# Nanobody design against a Nocardioidaceae carrier domain-containing protein

The target is a carrier domain-containing protein from Nocardioidaceae, possibly a single domain of it.

Target sequence: MDPRRVRQVAELVELVTGTPAGDVRPEHRFVDDLRVDSLSMIEVLEGFERRLGVRVPDAVTRELVHVGDLVDFLAHQERRTPGA

Starting nanobody, numbered sequentially along the chain: QVQLVESGGGLVQAGDSLRLACAASGITSDFLAMGWFRQAPGKEREYIARIGGAGSFAYYADSVKGRYTISRDNAKNTAYLQMNSLKPEDTANYYCAAKDLGLLRGPPGEYDYWGQGTQVTVSS

This is the structural model for those sequences.
């Protein structure tokens, strides 16, 4: 798992929720552990798109339970569309 | 069109290991996730493990955590379940499932494709 991607997600979680980025781990669940509700999740992913140019479709968002699920999806998407 | 075929089941002794494989075939193999479920006789089907599309993050149910490892080989479109320290209570029919990235319909956490199952029997 790319530690840079984990850090990038963690920094966006901190911006939205105030949870320190250093306390965010891949096994943490967005809702149950990090208190990221549906609106906050949209904000995290919009921030991710603005900063890194990577879009997560809304339908995929509903399937992302853990921080690690998002990082895995981003790695998977990079293999599907390299250089996009 | 998409078919999942499980293999690697069988009869083993308590304490043994087994490796299950789930080979995906068909037009699409672009899965958001692949997972393993099991169903013992007279019991409800139990969700036991999931791995993401890149194979970099996995989830395990408490009943198997520390004993089972899920992995995948994306070049072969195959997921694996390594089962160690098997117990008689692990006896069940084991099912592979996959969530199609191109469909993403229905309730979150529902899987689109299911295999026929492979039997694991653990004797004492």
């Amino acid at each position: 798992m790319d530690p840079r991607r984990v850090r990038q997600v963690a920094e966006l979680v901190e911006l939205v929720t105030g949870t320190p980025a250093g306390d965010v781990r891949p096994e943490h669940r967005f809702v149950d552990d990090l208190r990221v509700d549906s609106l906050s999740m949209i904000e995290v992913l919009e921030g991710f798109e603005r900063r890194l140019g990577v879009r997560v479709p809304d339908a995929v968002t509903r399937e992302l339970v853990h921080v690690g699920d998002l990082v895995d999806f981003l790695a998977h998407q990079e293999r599907r569309t390299p250089g996009a | 069109q998409v078919q999942l075929v499980e293999s690697g089941g069988g009869l083993v002794q308590a304490g043994d290991s087994l490796r299950l494989a789930c080979a995906a075939s068909g037009i699409t193999s672009d899965f958001l996730a692949m997972g393993w479920f099991r169903q013992a006789p007279g019991k409800e089907r139990e969700y036991i493990a999931r791995i993401g599309g890149a194979g970099s993050f996995a989830y395990y149910a408490d009943s198997v955590k520390g004993r089972y490892t899920i992995s995948r080989d994306n070049a072969k479109n195959t997921a694996y379940l390594q089962m160690n320290s098997l117990k008689p209570e692990d006896t069940a029919n084991y099912y592979c499932a996959a969530k199609d990235l191109g469909l993403l319909r229905g309730p979150p956490g529902e899987y689109d494709y299911w295999g026929q199952g492979t039997q694991v029997t653990v004797s004492s």

All structures here are computed, and whether binding rises or falls is a prediction that no experiment has checked.

## The CDR2 and CDR3 loops

The first candidate changes leucine 103 to lysine and glycine 106 to serine, and is predicted to bind better. Neither new CDR3 residue makes a substantial contact. The difference may lie in CDR1, where binder Phe31 settles against target Val60, Phe73 and His76 while its neighbor Leu32 lets go. This becomes the working design.

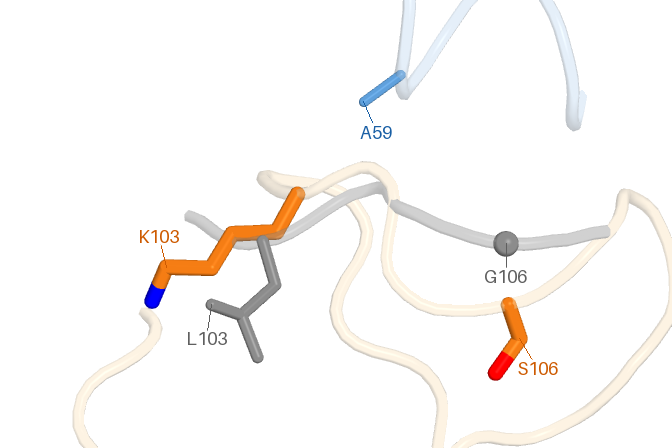
Leucine 103 to lysine and glycine 106 to serine near target Ala59, with old side chains in gray, new ones in orange and target residues in blue. Dashes in these pictures mark polar contacts in a single prediction; some don't hold up in repeat predictions, and the text doesn't count them.

Changing glycine 52 to arginine and glycine 53 to threonine makes the modelled interaction much weaker, with no reliable pose. Both CDR2 glycines lie by target Asp72, and the backbone of 53 hydrogen-bonds to it. Side chains may crowd this close approach, so the glycines stay.

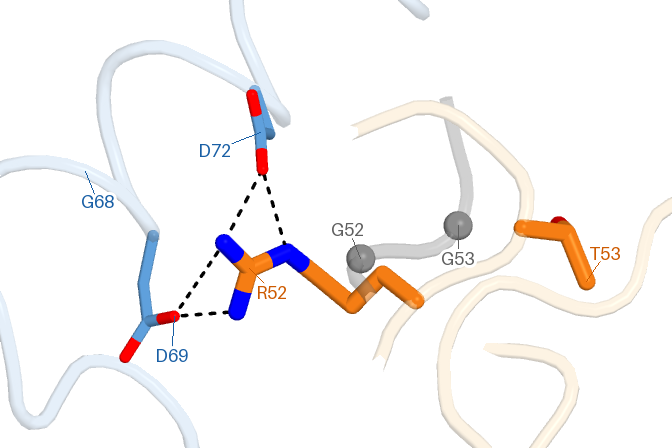
Glycine 52 to arginine and glycine 53 to threonine, with target Gly68, Asp69 and Asp72.

Arginine 50 to isoleucine, with glycine 109 to arginine, is predicted to diminish binding sharply. The model cannot place this candidate with confidence, and it is dropped. Binder Arg50 offered a positive charge near acidic target Glu63, and Gly109 bonded to that glutamate through its backbone; either substitution could be responsible.

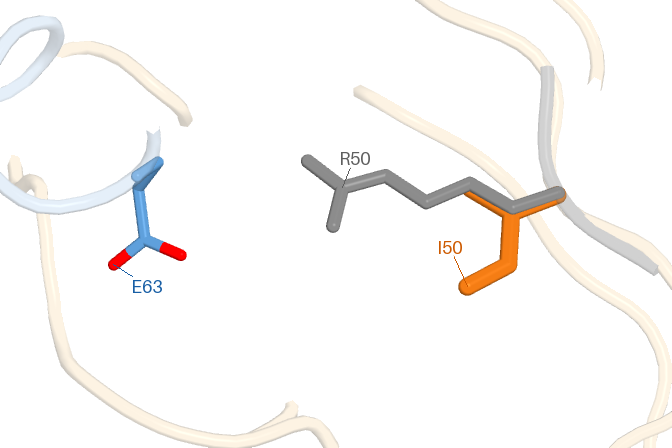
Arginine 50 to isoleucine near target Glu63, with the variant laid onto the earlier pose.

With lysine 103 to leucine and proline 108 to aspartate, the nanobody is predicted to bind worse. Its Pro108 rested against target Arg62, whereas the aspartate finds no lasting partner despite the complementary charge. Binder Phe31 also yields its contacts to Leu32, and position 103 contributes little either way. Neither substitution is kept.

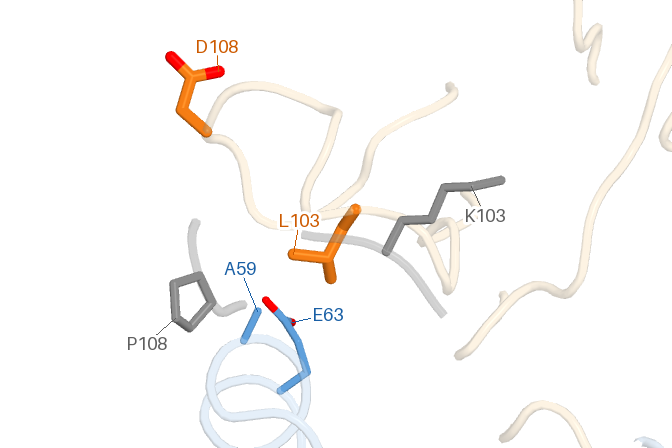
Proline 108 to aspartate and lysine 103 to leucine beside target Ala59 and Glu63, with the old binder laid onto the new pose.

Glycine 55 to tyrosine and phenylalanine 57 to leucine greatly weaken the modelled interaction, leaving its geometry uncertain. Binder Gly55 made a backbone hydrogen bond to target Asp72, while Phe57 lay across target Met1, Pro26, Glu27, His66, Gly68 and Asp69. Added bulk at 55 or loss of the broad ring could explain the result, and the pair is discarded.

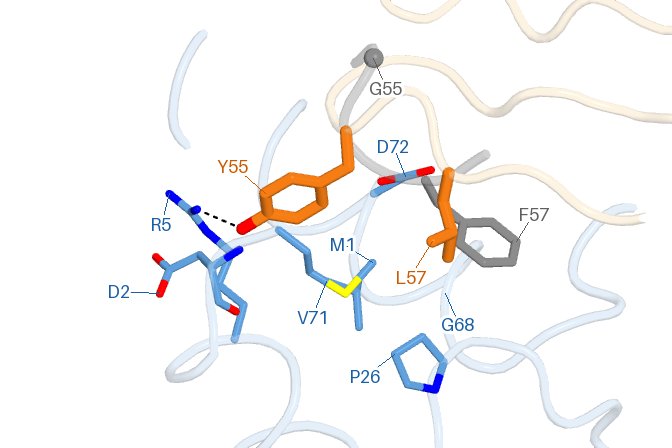
Phenylalanine 57 to leucine and glycine 55 to tyrosine, with target residues including Met1, Pro26, Gly68 and Asp72.

## Around target Glu63 and Asp69

Alanine 33 to arginine, together with leucine 104 to isoleucine, is predicted to boost binding. The CDR1 alanine had no stable contact, but the arginine forms salt bridges with target Glu63 and Asp69 and hydrogen-bonds to the Glu63 backbone. Binder Arg50 also pairs with Asp69. Isoleucine 104 holds on to target Ala59 but not Arg62, so the added charge pairing is the likelier cause. Both substitutions enter the working design.

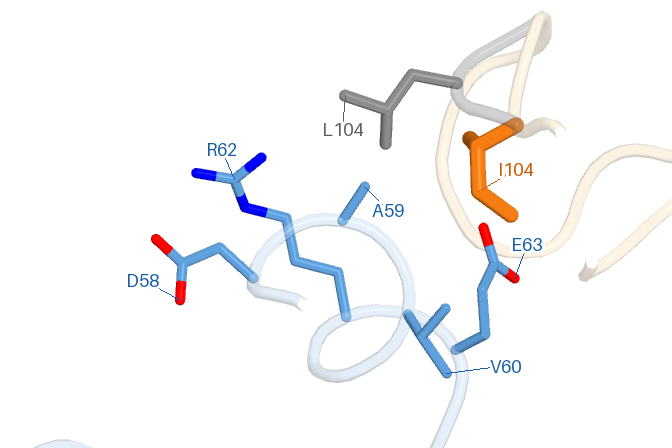
Leucine 104 to isoleucine, with target Asp58, Ala59, Val60, Arg62 and Glu63.

The modelled interaction gets weaker with glycine 53 to proline and isoleucine 104 to threonine. The proline touches target His76 but, lacking an amide hydrogen, gives up the bond to Asp72. The threonine trades packing against target Ala59 for a backbone bond to Arg62, while binder Pro108 and Gly109 lose their contacts. The working design stands.

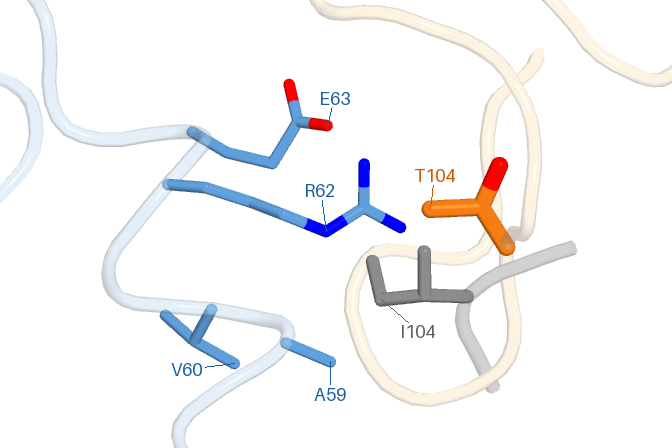
Isoleucine 104 to threonine, with target Ala59, Val60, Arg62 and Glu63.

A candidate with phenylalanine 57 to tyrosine and lysine 99 to histidine is predicted to bind far worse. No trustworthy pose emerges, and it is set aside. A mostly neutral histidine would hardly replace the salt bridge from binder Lys99 to target Glu63, and the added hydroxyl may not fit among the target residues surrounding the ring at 57.

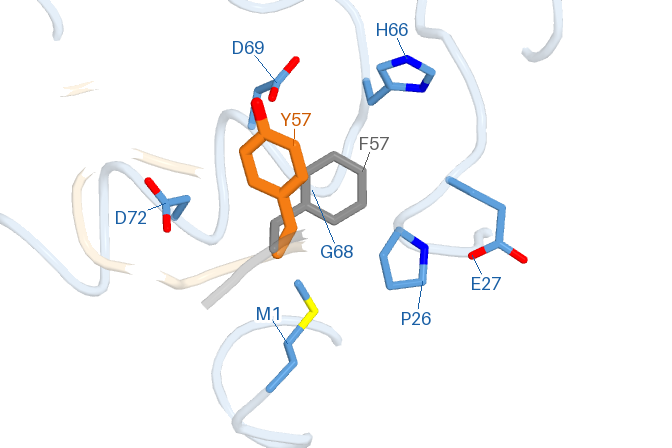
Phenylalanine 57 to tyrosine laid onto the earlier pose, with target residues including Met1, Pro26, His66 and Asp69.

## Target His66 and the helix beyond it

Tyrosine 59 to phenylalanine and lysine 103 to leucine strengthen the modelled interaction. Either ring at 59 lies against target His66, so the hydroxyl seems dispensable, and the leucine only grazes target Ala59. The visible gains are elsewhere: binder Phe31 regains target Val60, while binder Ile104 and Ser106 engage target Arg62. The working design takes both substitutions.

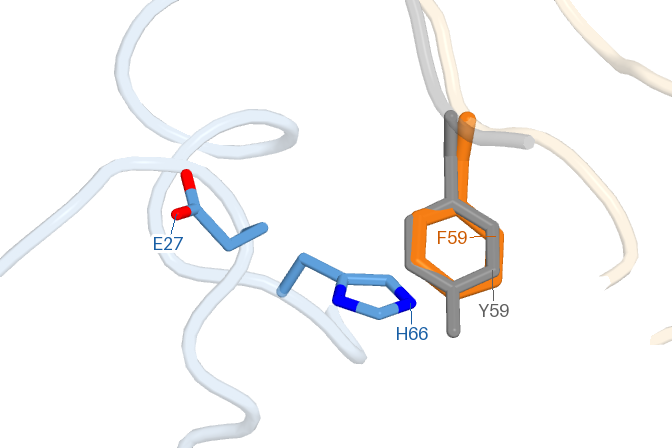
Tyrosine 59 to phenylalanine, with target Glu27 and His66.

Alanine 54 to arginine, with phenylalanine 59 to tryptophan, is predicted to diminish binding greatly. The arginine keeps the backbone bond to target Asp72 but extends toward target Arg79, where like charges may repel. The tryptophan still meets target His66, though binder Phe31 and Ile104 each lose some packing. This pair is not adopted.

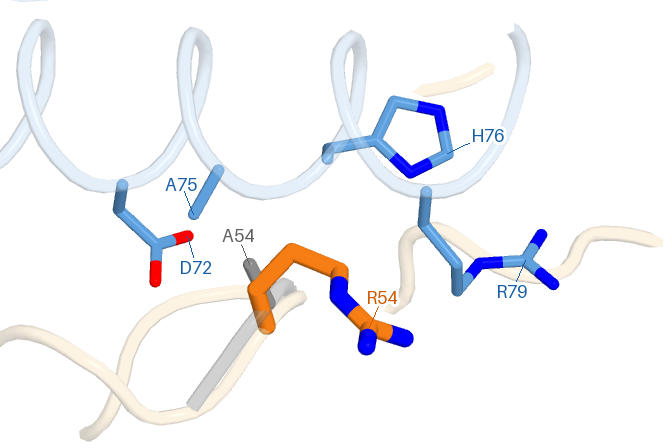
Alanine 54 to arginine, with target Asp72, Ala75, His76 and Arg79.

## CDR3 beside target Ala59 and Val60

Changing leucine 101 to isoleucine and leucine 103 to tryptophan gives a candidate predicted to bind worse. The isoleucine keeps target Glu63 and adds Val60, while the tryptophan, like the leucine before it, merely brushes target Ala59. These contacts do not explain the decline. Both leucines remain.

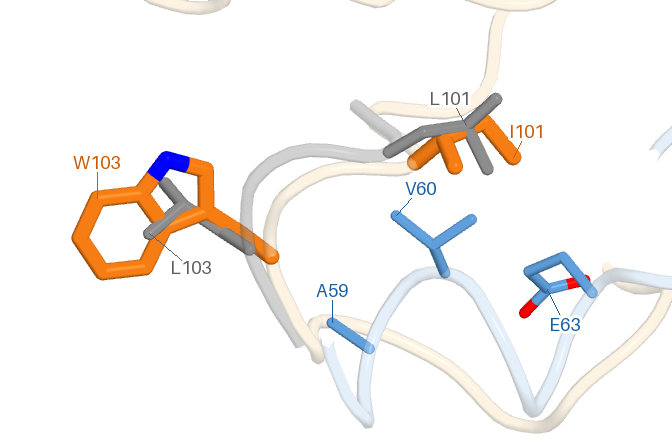
Leucine 101 to isoleucine and leucine 103 to tryptophan, with target Ala59, Val60 and Glu63.

For leucine 101 to tyrosine with leucine 103 to isoleucine, the modelled interaction gets much weaker. The tyrosine leaves target Glu63 for Phe73, His76 and Arg80 and hydrogen-bonds to Gln77, while 103 stays peripheral. Binder Asp30 and Phe31 lose packing, which suggests that the new ring competes with CDR1 for the same surface. The candidate is dropped.

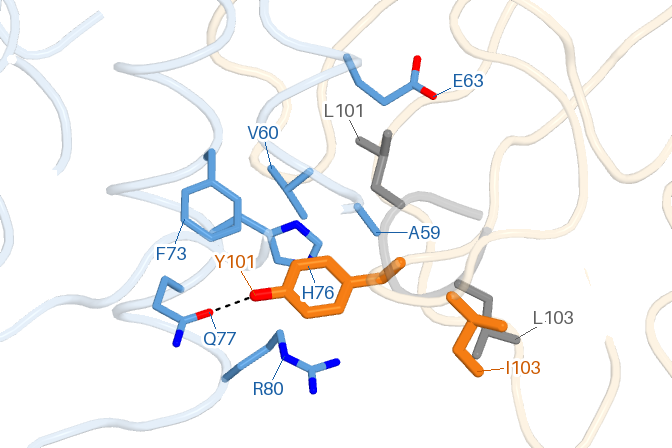
Leucine 101 to tyrosine and leucine 103 to isoleucine, with target residues including Glu63, Phe73, His76, Gln77 and Arg80.

## Target Asp72 and its acidic neighbors

Glycine 52 to tyrosine and glycine 102 to tyrosine are predicted to make binding far worse, and the complex cannot be modelled confidently. The glycines only skimmed target Asp72 and Ala59, respectively. Light contact need not mean spare room, and the loops may depend on glycine for their shape. Neither tyrosine is retained.

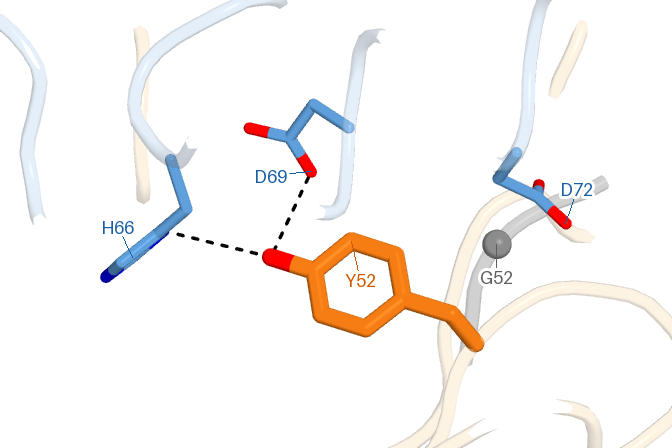
Glycine 52 to tyrosine, with target His66, Asp69 and Asp72.

Glycine 53 to glutamine, paired with isoleucine 104 to threonine, is predicted to diminish binding severely. The glutamine preserves the backbone bond to target Asp72 and reaches His76, so that bond alone is not enough. The more polar threonine loosens its hold on target Ala59 and Arg62, and binder Phe31 loses packing. Since this threonine also accompanied proline 53, the two positions' effects cannot be separated. The working design is unchanged.

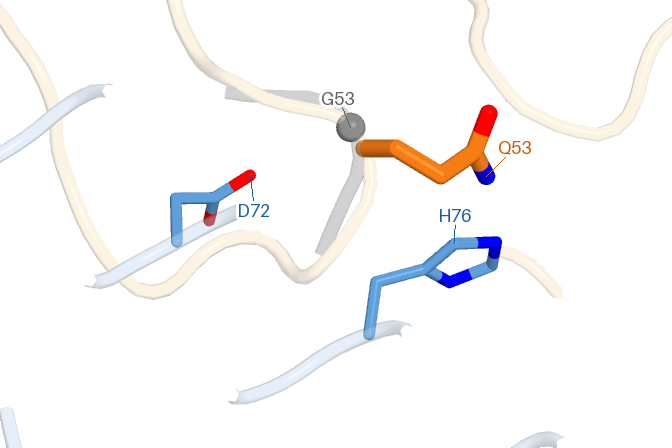
Glycine 53 to glutamine, with target Asp72 and His76.

The nanobody is predicted to bind worse with arginine 33 to histidine and phenylalanine 59 to leucine. The shorter histidine scarcely reaches target Glu63 and Asp69, forfeiting the salt bridges, while the leucine still contacts target His66. Binder Phe31 again gives way to Leu32. The result supports a role for the charge at 33, and the pair is discarded.

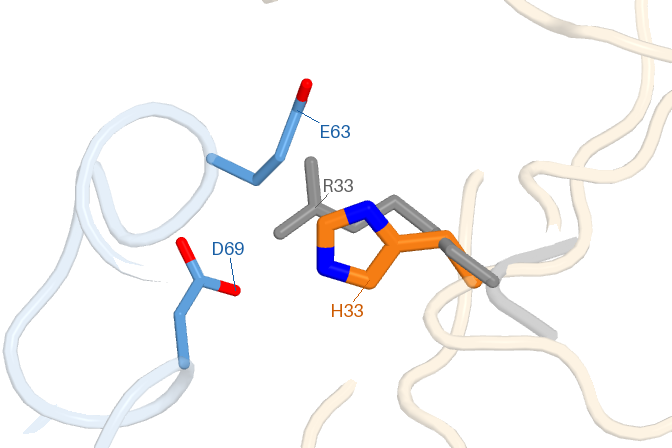
Arginine 33 to histidine, with target Glu63 and Asp69.

With glycine 52 to lysine and glycine 53 to arginine, the modelled interaction becomes far weaker and no dependable pose is found. Positive charge might seem suited to target Asp72, but long side chains probably obstruct the backbone's approach to it. The glycines are kept.

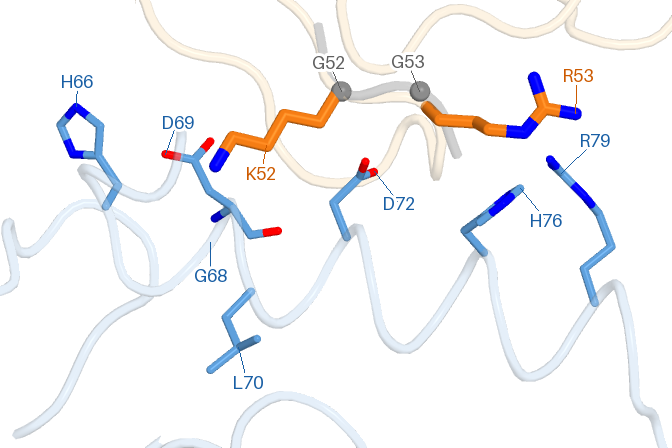
Glycine 53 to arginine and glycine 52 to lysine laid onto the earlier pose, with target residues including Asp69, Asp72 and His76.

## What the target wants from a binder

The best design is the ninth candidate, which has a confidently modelled interface and is predicted to bind far better than the start. It carries alanine 33 to arginine, tyrosine 59 to phenylalanine, leucine 104 to isoleucine and glycine 106 to serine.

Final sequence: QVQLVESGGGLVQAGDSLRLACAASGITSDFLRMGWFRQAPGKEREYIARIGGAGSFAFYADSVKGRYTISRDNAKNTAYLQMNSLKPEDTANYYCAAKDLGLIRSPPGEYDYWGQGTQVTVSS

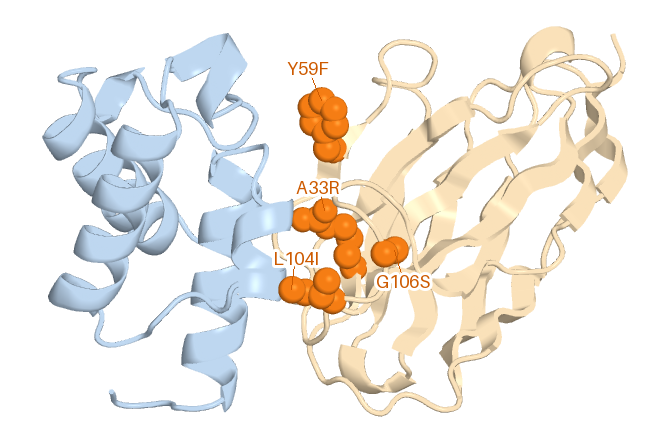
The final complex, with the target in pale blue, the binder in pale orange and side chains that differ from the start as orange spheres.

The predictions favor a compact CDR2 turn, with binder Gly52, Gly53, Ala54 and Gly55 kept small so that the backbone from 53 to 56 and the Ser56 side chain can bond to target Asp72. They also favor long, positive side chains at binder positions 33, 50 and 99, facing target Glu63 and Asp69, and an aspartate at 30 opposite target Arg80.

Around these polar anchors, the favored binder packs Phe31 against target Val60, Phe73 and His76, Phe57 across the patch around target Pro26 and Gly68, and Phe59 against target His66. In CDR3, Leu101, Ile104, Pro108 and the backbones of Ser106 and Gly109 cover target Ala59, Arg62 and Glu63, while position 103 makes little contact.

The models argue against enlarging the binder's interface glycines, placing positive charge near target Arg79, putting threonine at binder 104 or adding a ring at 101 that intrudes on CDR1. Every substitution was tried as part of a pair, so these preferences for individual positions remain inferences.